# Mutating an antibody Fv against the toxin RelE

The target is the bacterial addiction module toxin RelE: MQWQVKFFQNYRGDYPVKDFIMKQDEKTYAKILALIKLLNNNGPFIRPPYVKKIIDNVWELRITGKTQIRIFYIYFNNIFYLLHIFIKKTQKTPNNEIKIALDRARRII

The starting Fv, numbered sequentially along its heavy (H:) and light (L:) chains, is: VH: EVQLVQSGAEVKKPGESLKISCKGSGYTFTKFPIAWVRQMPGKGLEWMGMINPKYDATRYSPSFQGQVTISADKSITTAYLQWSSLKASDTAMYYCARGRSIRSYAFKYWGQGTLVTVSS VL: DIVMTQTPLSSPVTLGQPASISCRSSQSLLNLFGENDLSWLQQRPGQPPRLLIYKASTRASGVPDRFSGSGAGTDFTLKISRVEAEDVGVYYCMQSLELPFTFGGGTKVEIK

The predicted pose of the binder on its target:
């Protein structure tokens, strides 16, 4: 039994999160896929430190190590939507990254 | 103080329905999933499934999928385990359990158990 | 599903002597943050389970230091350095790496 995980699709039909993931080096790509698989398998039972609540119903999946990657997602109608992905360059998440995720969440809910 | 308090022992006949409860107190109920664990007489522990009360989301062990219903009522901080038609093989002790923290499913908190006896 | 295999099924032990319980998982329990999602539970007769060890080797609060956990990946051990009368009961390992969570079959520790 697994939960569905979908990539956000914009109005042009593009998949910005999927496209970003596909551009990563082999090591980073494998880490992202392992964490997405963990979300698939555990669903809303996934726990910190793999995830962190950001604001409203938006959460982040967390990749740590040499490159700090964050994936913002929501859980809505039994589906996890991967909304936005970025490289975290500072300790504080930029407000514009959060705004992108909130705008995309509104298009789904 | 975190506590899980279960409903009392039940004696039932095959074919009857049953709903047993686990009331959580001393913590924010919606922040922590509640698991149900079966122990048949003289046997080991079996993880039956878990509910996340925030989302009303459940996951069942394959052995229990379709056999029981796990639910919760957030307003009274209570999780439930329910059978629509009991079998003699449902005779067991049933525990509810909660992880030690929001970061861990190591089950630190346990209910006292509810003994369910199903016999003709 | 991750299968958890415990040995021995029964461990009769003389008071004051050590006991050792093995747990083997069908796949690695090492999570993405380098911790093993393996716990040990004690169940005394007539009581609910009690958490002894989590993350394979960290003692839970209030657990005596004669209990220790070790191992990583697929092979884990619970040791009781000097068994006391109060240690009689059944011991279970449990994985919480992925759903469904699964228990080992249990090991009964008893005084001979």
């Amino acid at each position: 039994m697994q939960w569905q995980v979908k990539f956000f699709q914009n109005y042009r039909g593009d998949y910005p999160v999927k496209d970003f993931i596909m551009k990563q080096d082999e090591k980073t790509y494998a880490k992202i896929l392992a964490l997405i698989k963990l979300l698939n398998n555990n669903g809303p039972f996934i726990r910190p430190p793999y995830v962190k609540k950001i604001i409203d119903n938006v959460w982040e999946l967390r990749i740590t190590g040499k490159t700090q990657i964050r994936i913002f997602y929501i859980y809505f109608n039994n589906i996890f939507y991967l909304l936005h992905i970025f490289i975290k360059k500072t300790q504080k998440t930029p407000n514009n990254e959060i705004k992108i995720a909130l705008d995309r969440a509104r298009r789904i809910i | 103080e975190v506590q899980l308090v279960q409903s009392g022992a039940e004696v039932k006949k095959p074919g009857e329905s049953l709903k047993i409860s686990c009331k959580g107190s001393g913590y924010t109920f919606t922040k922590f999933p509640i698991a149900w664990v079966r122990q048949m007489p003289g046997k080991g522990l079996e993880w039956m499934g878990m509910i996340n009360p925030k989302y009303d989301a459940t996951r069942y062990s394959p052995s229990f999928q379709g056999q029981v219903t796990i639910s919760a009522d957030k307003s009274i901080t209570t999780a439930y385990l329910q059978w629509s038609s009991l079998k003699a093989s449902d005779t067991a002790m049933y525990y509810c359990a909660r992880g030690r923290s929001i970061r861990s499913y190591a089950f630190k908190y346990w209910g006292q158990g509810t003994l369910v006896t199903v016999s003709s | 599903d991750i299968v958890m295999t415990q040995t021995p099924l029964s461990s009769p032990v003389t008071l004051g002597q050590p006991a050792s319980i093995s747990c083997r998982s069908s796949q690695s329990l090492l999570n993405l943050f380098g911790e093993n999602d393996l716990s040990w539970l004690q169940q005394r007769p007539g009581q609910p389970p009690r958490l002894l060890i989590y993350k394979a080797s960290t003692r839970a609060s209030g657990v005596p230091d004669r209990f220790s956990g070790s191992g990583a990946g697929t092979d884990f051990t619970l040791k009781i350095s000097r068994v006391e009368a109060e240690d009689v009961g059944v011991y279970y390992c449990m994985q919480s790496l992925e759903l469904p969570f699964t228990f080992g079959g249990g090991t009964k520790v008893e005084i001979k």

Nothing here is measured: every structure and every effect on binding is a computed prediction.

## Trial 1: L:Asn31Asp and L:Leu99Ile

Q: What is the call on L:Asn31Asp with L:Leu99Ile: keep, cut, or indifferent?

A: Cut; predicted binding worsens. In the parent, meaning the best design so far, L:Asn31 in CDR-L1 rests against target Tyr50, and L:Leu99 in CDR-L3 meets target Trp3, Asn42 and Phe45. The variant cannot be placed reliably on RelE, so contacts cannot tell us whether the new charge or the shifted branch is responsible.

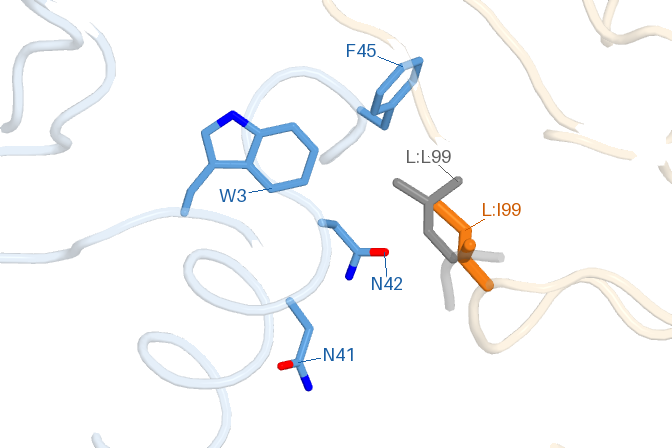
L:Leu99Ile near target Trp3, Asn42 and Phe45, with the old side chain gray, the new one orange and target residues blue. In every panel, a dashed line is a polar contact in that particular model; some don't hold up in repeat predictions, and the text doesn't count them.

## Trial 2: H:Met50Phe and H:Arg59Tyr

Q: After H:Met50Phe and H:Arg59Tyr, how well does the antibody bind?

A: Less well than before, by prediction. Both CDR-H2 residues touch target Phe45 in the parent, where H:Arg59 also reaches target Met1, Trp3 and Asn41. Rigid rings may fit here less easily than flexible chains, but the variant has no dependable binding mode to check.

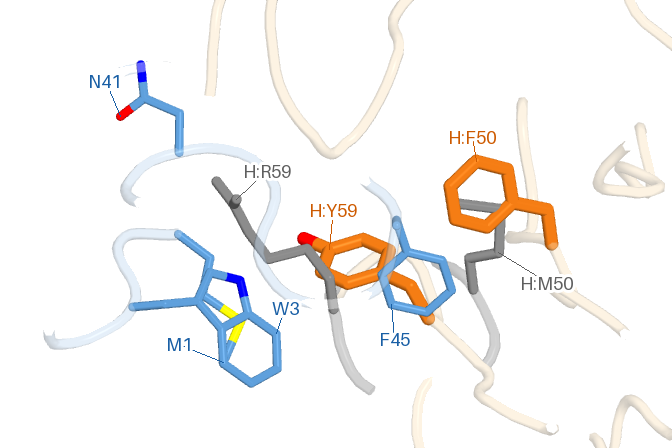
H:Arg59Tyr and H:Met50Phe with target Met1, Trp3, Asn41 and Phe45.

## Trial 3: H:Arg59Val

Q: How does H:Arg59Val look for binding?

A: Promising: predicted binding improves. Arginine hydrogen-bonds to the backbone of target Met1 and Asn41. Valine gives up those bonds but still lies against target Met1, Trp3 and Phe45. Meanwhile H:Pro62 and L:Leu99 gain contact with target Met1, and H:Ile102 with target Pro48. A small, uncharged side chain plausibly lets this nonpolar patch settle closer. The variant becomes the parent.

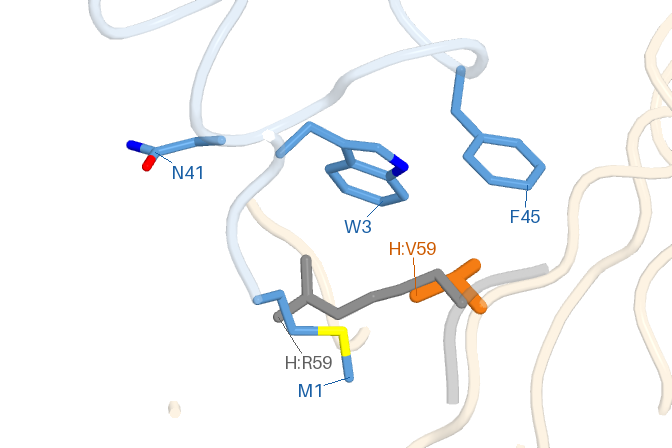
H:Arg59Val with target Met1, Trp3, Asn41 and Phe45.

## Trial 4: H:Gly99Ala and L:Phe33Leu

Q: Should the variant with H:Gly99Ala and L:Phe33Leu bind worse than the parent?

A: No, it is predicted to bind better, and both mutations carry forward. In CDR-L1, leucine covers target Pro49 and Tyr50 as phenylalanine does. Neither H:Gly99 nor H:Ala99 makes lasting contact with RelE, and H:Tyr105 loses its packing against target Phe45. The contacts leave the gain unexplained; alanine might stiffen CDR-H3, but neither mutation can be credited alone.

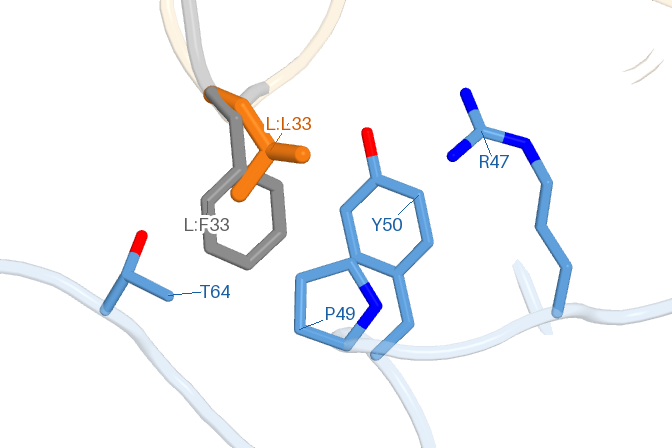
L:Phe33Leu with target Arg47, Pro49, Tyr50 and Thr64.

## Trial 5: H:Val59Arg and L:Leu33Arg

Q: Up, down, or flat: where do H:Val59Arg and L:Leu33Arg take binding?

A: Sharply down, in the prediction. H:Arg59 recovers its hydrogen bonds to the target backbone but loses target Trp3. L:Arg33 stays against target Pro49 and Tyr50, and L:Asn31 gains a hydrogen bond to that tyrosine. Added hydrogen bonds thus guarantee nothing. Trial 3 suggests that losing valine accounts for at least part of the drop.

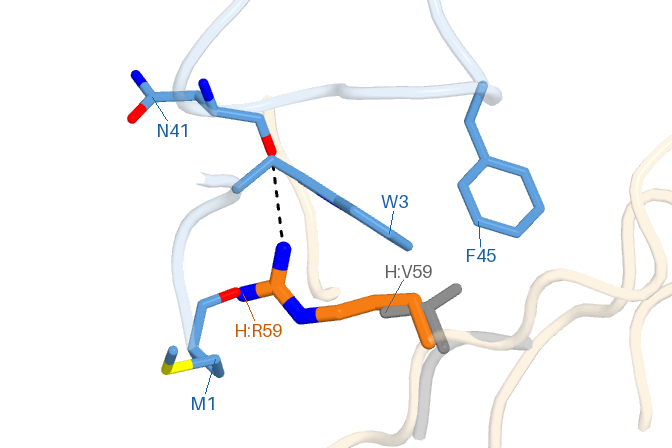
H:Val59Arg with target Met1, Trp3, Asn41 and Phe45.

## Trial 6: H:Tyr55Phe and H:Tyr105Leu

Q: How do H:Tyr55Phe and H:Tyr105Leu alter recognition of RelE?

A: Modelled recognition worsens. Without its hydroxyl, the CDR-H2 ring at H:55 moves from target Pro44 to Trp59, which H:Lys54 now touches too. In CDR-H3, H:Leu105 still meets target Arg47 but lacks tyrosine's hydrogen bond to the target Phe45 backbone. Either the shifted ring or the missing bond could be costly.

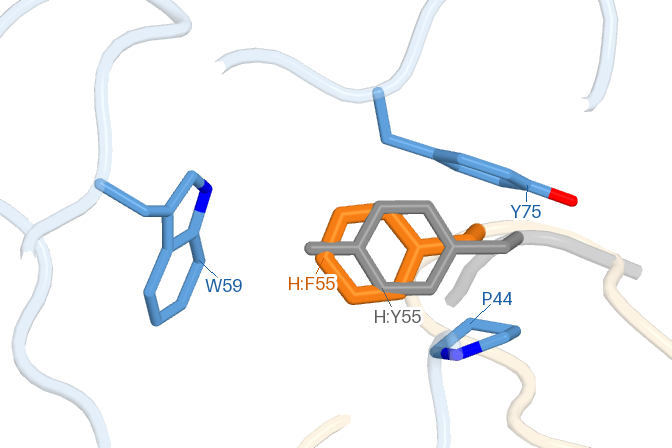
H:Tyr55Phe with target Pro44, Trp59 and Tyr75.

## Trial 7: H:Met50Glu

Q: Keep, cut, or indifferent: what is the call on H:Met50Glu?

A: Cut; predicted binding worsens greatly. Methionine lies against target Phe45, whereas the glutamate variant has no trustworthy placement. The likely reason is that burying a carboxylate beside a phenyl ring strips away its water without supplying a polar partner.

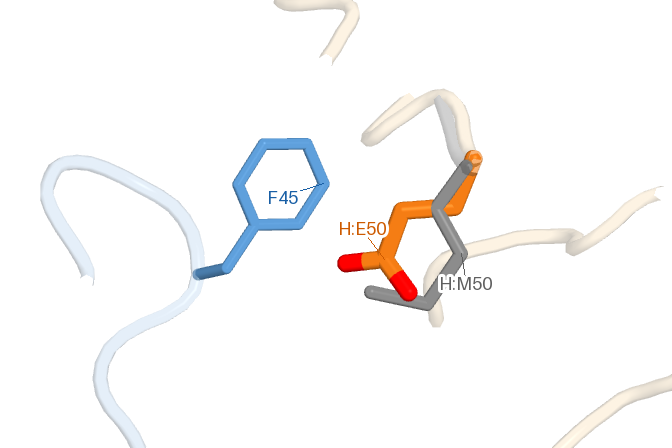
H:Met50Glu, laid onto the parent's pose, beside target Phe45.

## Trial 8: H:Asn52Val and H:Ile102Leu

Q: After H:Asn52Val and H:Ile102Leu, how well does the antibody bind?

A: It is expected to bind far less well. H:Asn52 in CDR-H2 touches target Phe45 and hydrogen-bonds to the target Pro44 backbone; valine retains only the packing. H:Tyr55 also slips off that proline. In CDR-H3, isoleucine sits against target Pro48, while leucine merely grazes it and Arg47. Both mutations seem to loosen the hold on the same loop.

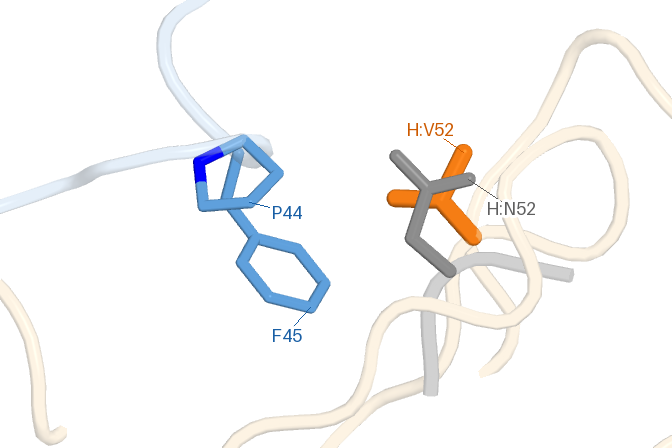
H:Asn52Val with target Pro44 and Phe45.

## Trial 9: H:Arg103Glu and L:Leu33Arg

Q: How does H:Arg103Glu with L:Leu33Arg look for binding?

A: Unremarkable, with predicted binding about unchanged, so the parent stays. H:Glu103 in CDR-H3 keeps contact with target Pro48 but loses the backbone hydrogen bond to target Arg47. L:Arg33 still covers target Pro49 and Tyr50, and H:Tyr105 regains packing against target Phe45. These positions may tolerate changes of charge, or opposing effects may cancel.

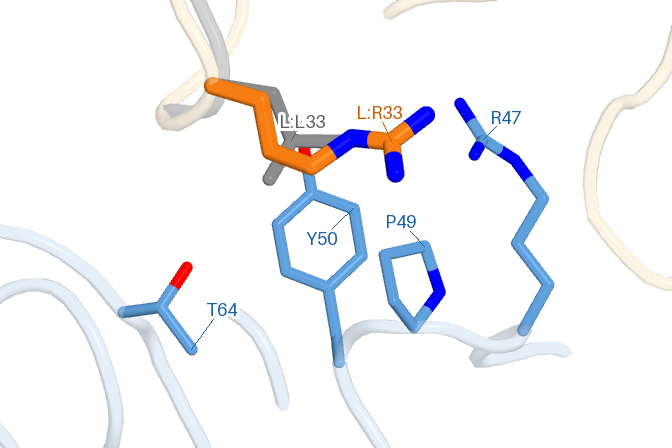
L:Leu33Arg with target Arg47, Pro49, Tyr50 and Thr64.

## Trial 10: H:Ile51Met and H:Ala57Met

Q: Should H:Ile51Met with H:Ala57Met bind worse than the parent?

A: Yes, it is computed to bind worse. Either residue at H:51 only brushes target Phe45. H:Met57 keeps alanine's contact with target Pro44 and extends to target Tyr75. However, H:Asn52 loses its hydrogen bond, H:Tyr55 trades target Pro44 for Trp59, and H:Ile102 leaves target Pro48. Extra bulk in CDR-H2 may displace these residues, outweighing new contacts between L:Asn31 and target Tyr50.

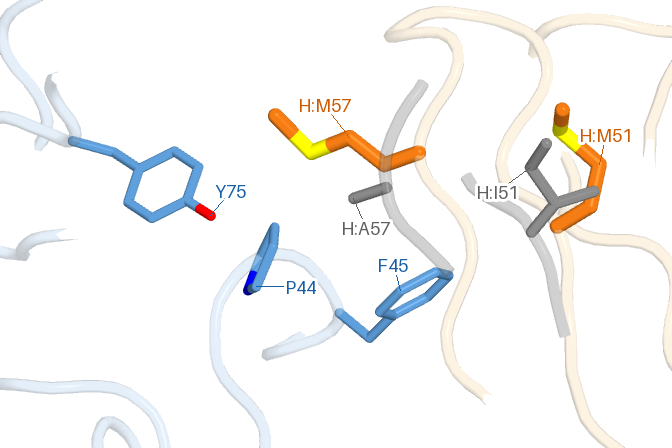
H:Ala57Met and H:Ile51Met with target Pro44, Phe45 and Tyr75.

## Trial 11: L:Leu32Val and L:Leu99Phe

Q: Up, down, or flat: how do L:Leu32Val and L:Leu99Phe affect binding?

A: Down, by prediction. L:Leu32 in CDR-L1 spans target Tyr50, Ala34 and Leu35, but the shorter valine reaches only Tyr50. L:Phe99 holds target Phe45 while exchanging Met1 and Trp3 for the polar Asn42. Both mutations give up nonpolar contact, which may explain the decline.

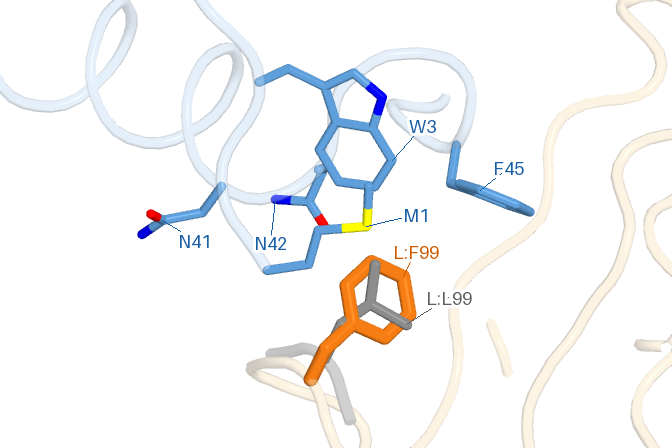
L:Leu99Phe with target Met1, Trp3, Asn42 and Phe45.

## Trial 12: H:Ile102Glu and H:Arg103Tyr

Q: How do H:Ile102Glu and H:Arg103Tyr change the way the antibody recognises RelE?

A: Predicted recognition improves, making this variant the parent. H:Glu102 touches target Pro48 as isoleucine does, with no salt bridge evident. H:Tyr103 preserves the backbone hydrogen bond to target Arg47 and extends its packing from target Pro48 to include Pro49. Aromatic rings stack well on prolines, a plausible source of the gain, although glutamate may also contribute.

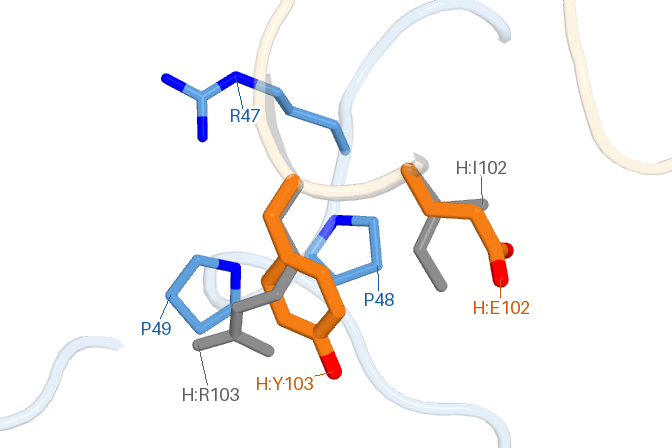
H:Arg103Tyr and H:Ile102Glu with target Arg47, Pro48 and Pro49.

## Trial 13: H:Val59Tyr and H:Glu102Tyr

Q: What is the call on H:Val59Tyr with H:Glu102Tyr: keep, cut, or indifferent?

A: Cut; computed binding is far worse. H:Tyr59 still meets target Met1, Trp3 and Phe45, and H:Tyr102 still meets target Pro48, but H:Tyr103 loses target Pro49. Crowding at H:59 would agree with the earlier arginine and tyrosine results, though H:Tyr102 could equally be disturbing its neighbour.

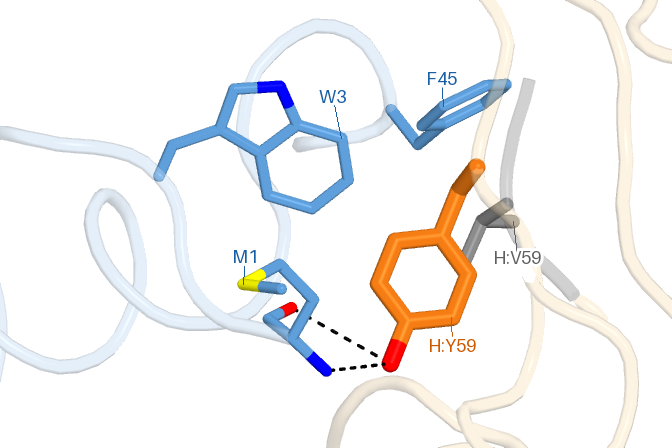
H:Val59Tyr with target Met1, Trp3 and Phe45.

## Trial 14: H:Tyr55Asp and H:Glu102Thr

Q: With H:Tyr55Asp and H:Glu102Thr in place, how well does the antibody bind?

A: Far less well, according to the prediction. The parent's H:Tyr55 lies across target Pro44 and Tyr75, and H:Glu102 against target Pro48. A short, charged aspartate seems a poor substitute for a ring on that surface, but the variant's placement is too uncertain to apportion the loss.

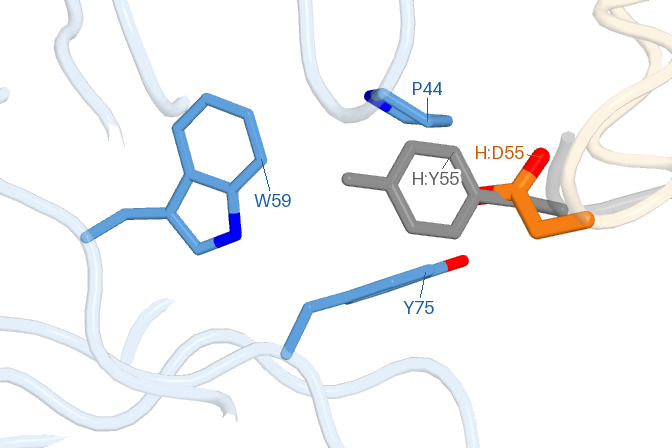
H:Tyr55Asp, laid onto the parent's pose, with target Pro44, Trp59 and Tyr75.

## Trial 15: H:Glu102Asp and L:Asp37Thr

Q: How does H:Glu102Asp with L:Asp37Thr look for binding?

A: Very poor; predicted binding deteriorates steeply. L:Asp37 in CDR-L1 forms a salt bridge with target Arg47 that neutral threonine cannot make, while H:Glu102Asp shortens the side chain beside target Pro48. The bridge is the natural suspect, but no reliable complex emerges and neither mutation is tested alone.

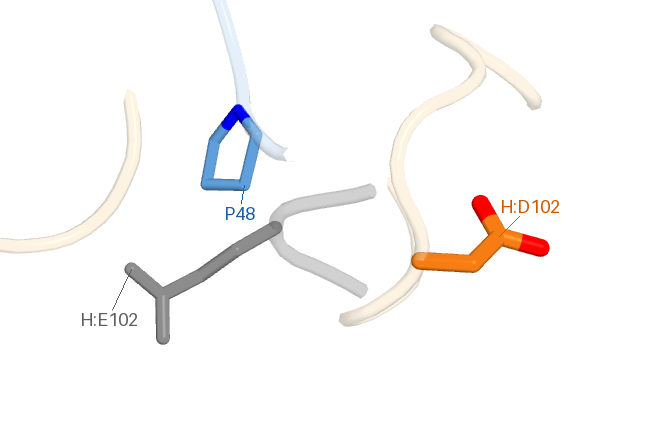
H:Glu102Asp, laid onto the parent's pose, beside target Pro48.

## Trial 16: H:Pro33Asn and L:Leu33Tyr

Q: Should the variant with H:Pro33Asn and L:Leu33Tyr bind worse than the parent?

A: Yes, it is predicted to bind far worse. H:Asn33 in CDR-H1 keeps proline's contact with target Phe45, and L:Tyr33 adds target Thr64 to Pro49 and Tyr50, so the contacts do not account for the drop. A polar amide beside the phenyl ring, or the loss of proline's rigidity, might matter.

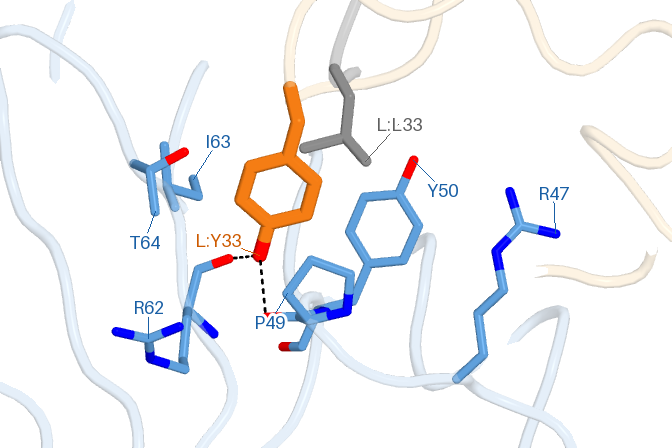
L:Leu33Tyr with target Arg47, Pro49, Tyr50, Arg62, Ile63 and Thr64.

## The resulting design

The best design is the variant from trial 12: VH: EVQLVQSGAEVKKPGESLKISCKGSGYTFTKFPIAWVRQMPGKGLEWMGMINPKYDATVYSPSFQGQVTISADKSITTAYLQWSSLKASDTAMYYCARARSEYSYAFKYWGQGTLVTVSS VL: DIVMTQTPLSSPVTLGQPASISCRSSQSLLNLLGENDLSWLQQRPGQPPRLLIYKASTRASGVPDRFSGSGAGTDFTLKISRVEAEDVGVYYCMQSLELPFTFGGGTKVEIK

It carries H:Arg59Val, H:Gly99Ala, H:Ile102Glu, H:Arg103Tyr and L:Phe33Leu. Its predicted binding is far better than the starting design's, with moderate confidence in the modelled interface.

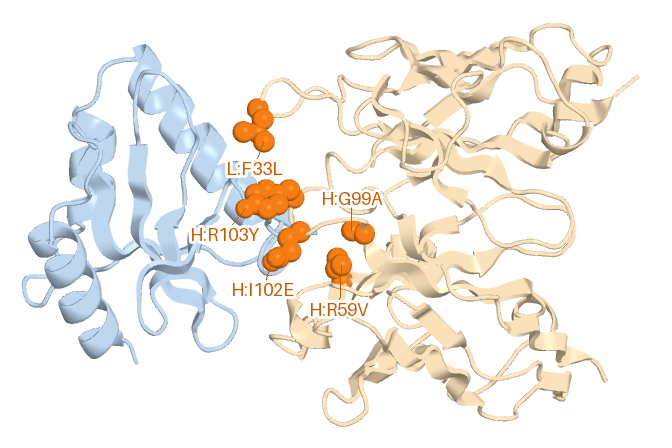
The whole final complex, with RelE pale blue, the antibody pale orange and side chains that differ from the start as orange spheres.

## What RelE wants from a binder

The predictions favor a largely nonpolar cradle for target Phe45, formed by H:Pro33, H:Met50, H:Val59 and L:Leu99, with the latter two also covering target Met1 and Trp3. Single mutations give the clearest lessons: compact valine is preferred to arginine at H:59, and methionine is strongly preferred to glutamate at H:50.

The remaining preferences come from paired mutations and are more tentative. The predictions favor rings against the target's prolines, with H:Tyr55 on Pro44 and H:Tyr103 on Pro48 and Pro49. They also favor hydrogen-bond donors at H:Asn52 and H:Tyr105 for that loop's backbone, and an acid at L:Asp37 for target Arg47. Leucine suits L:32, which reaches target Ala34 and Ile63 in the final model, and L:33, over target Pro49 and Tyr50.

They argue against charged or polar replacements in the cradle, extra bulk at H:57 or H:59, shortening L:Leu32, and removing the loop's polar partners. A new contact is best judged alongside whatever the rest of the interface gives up.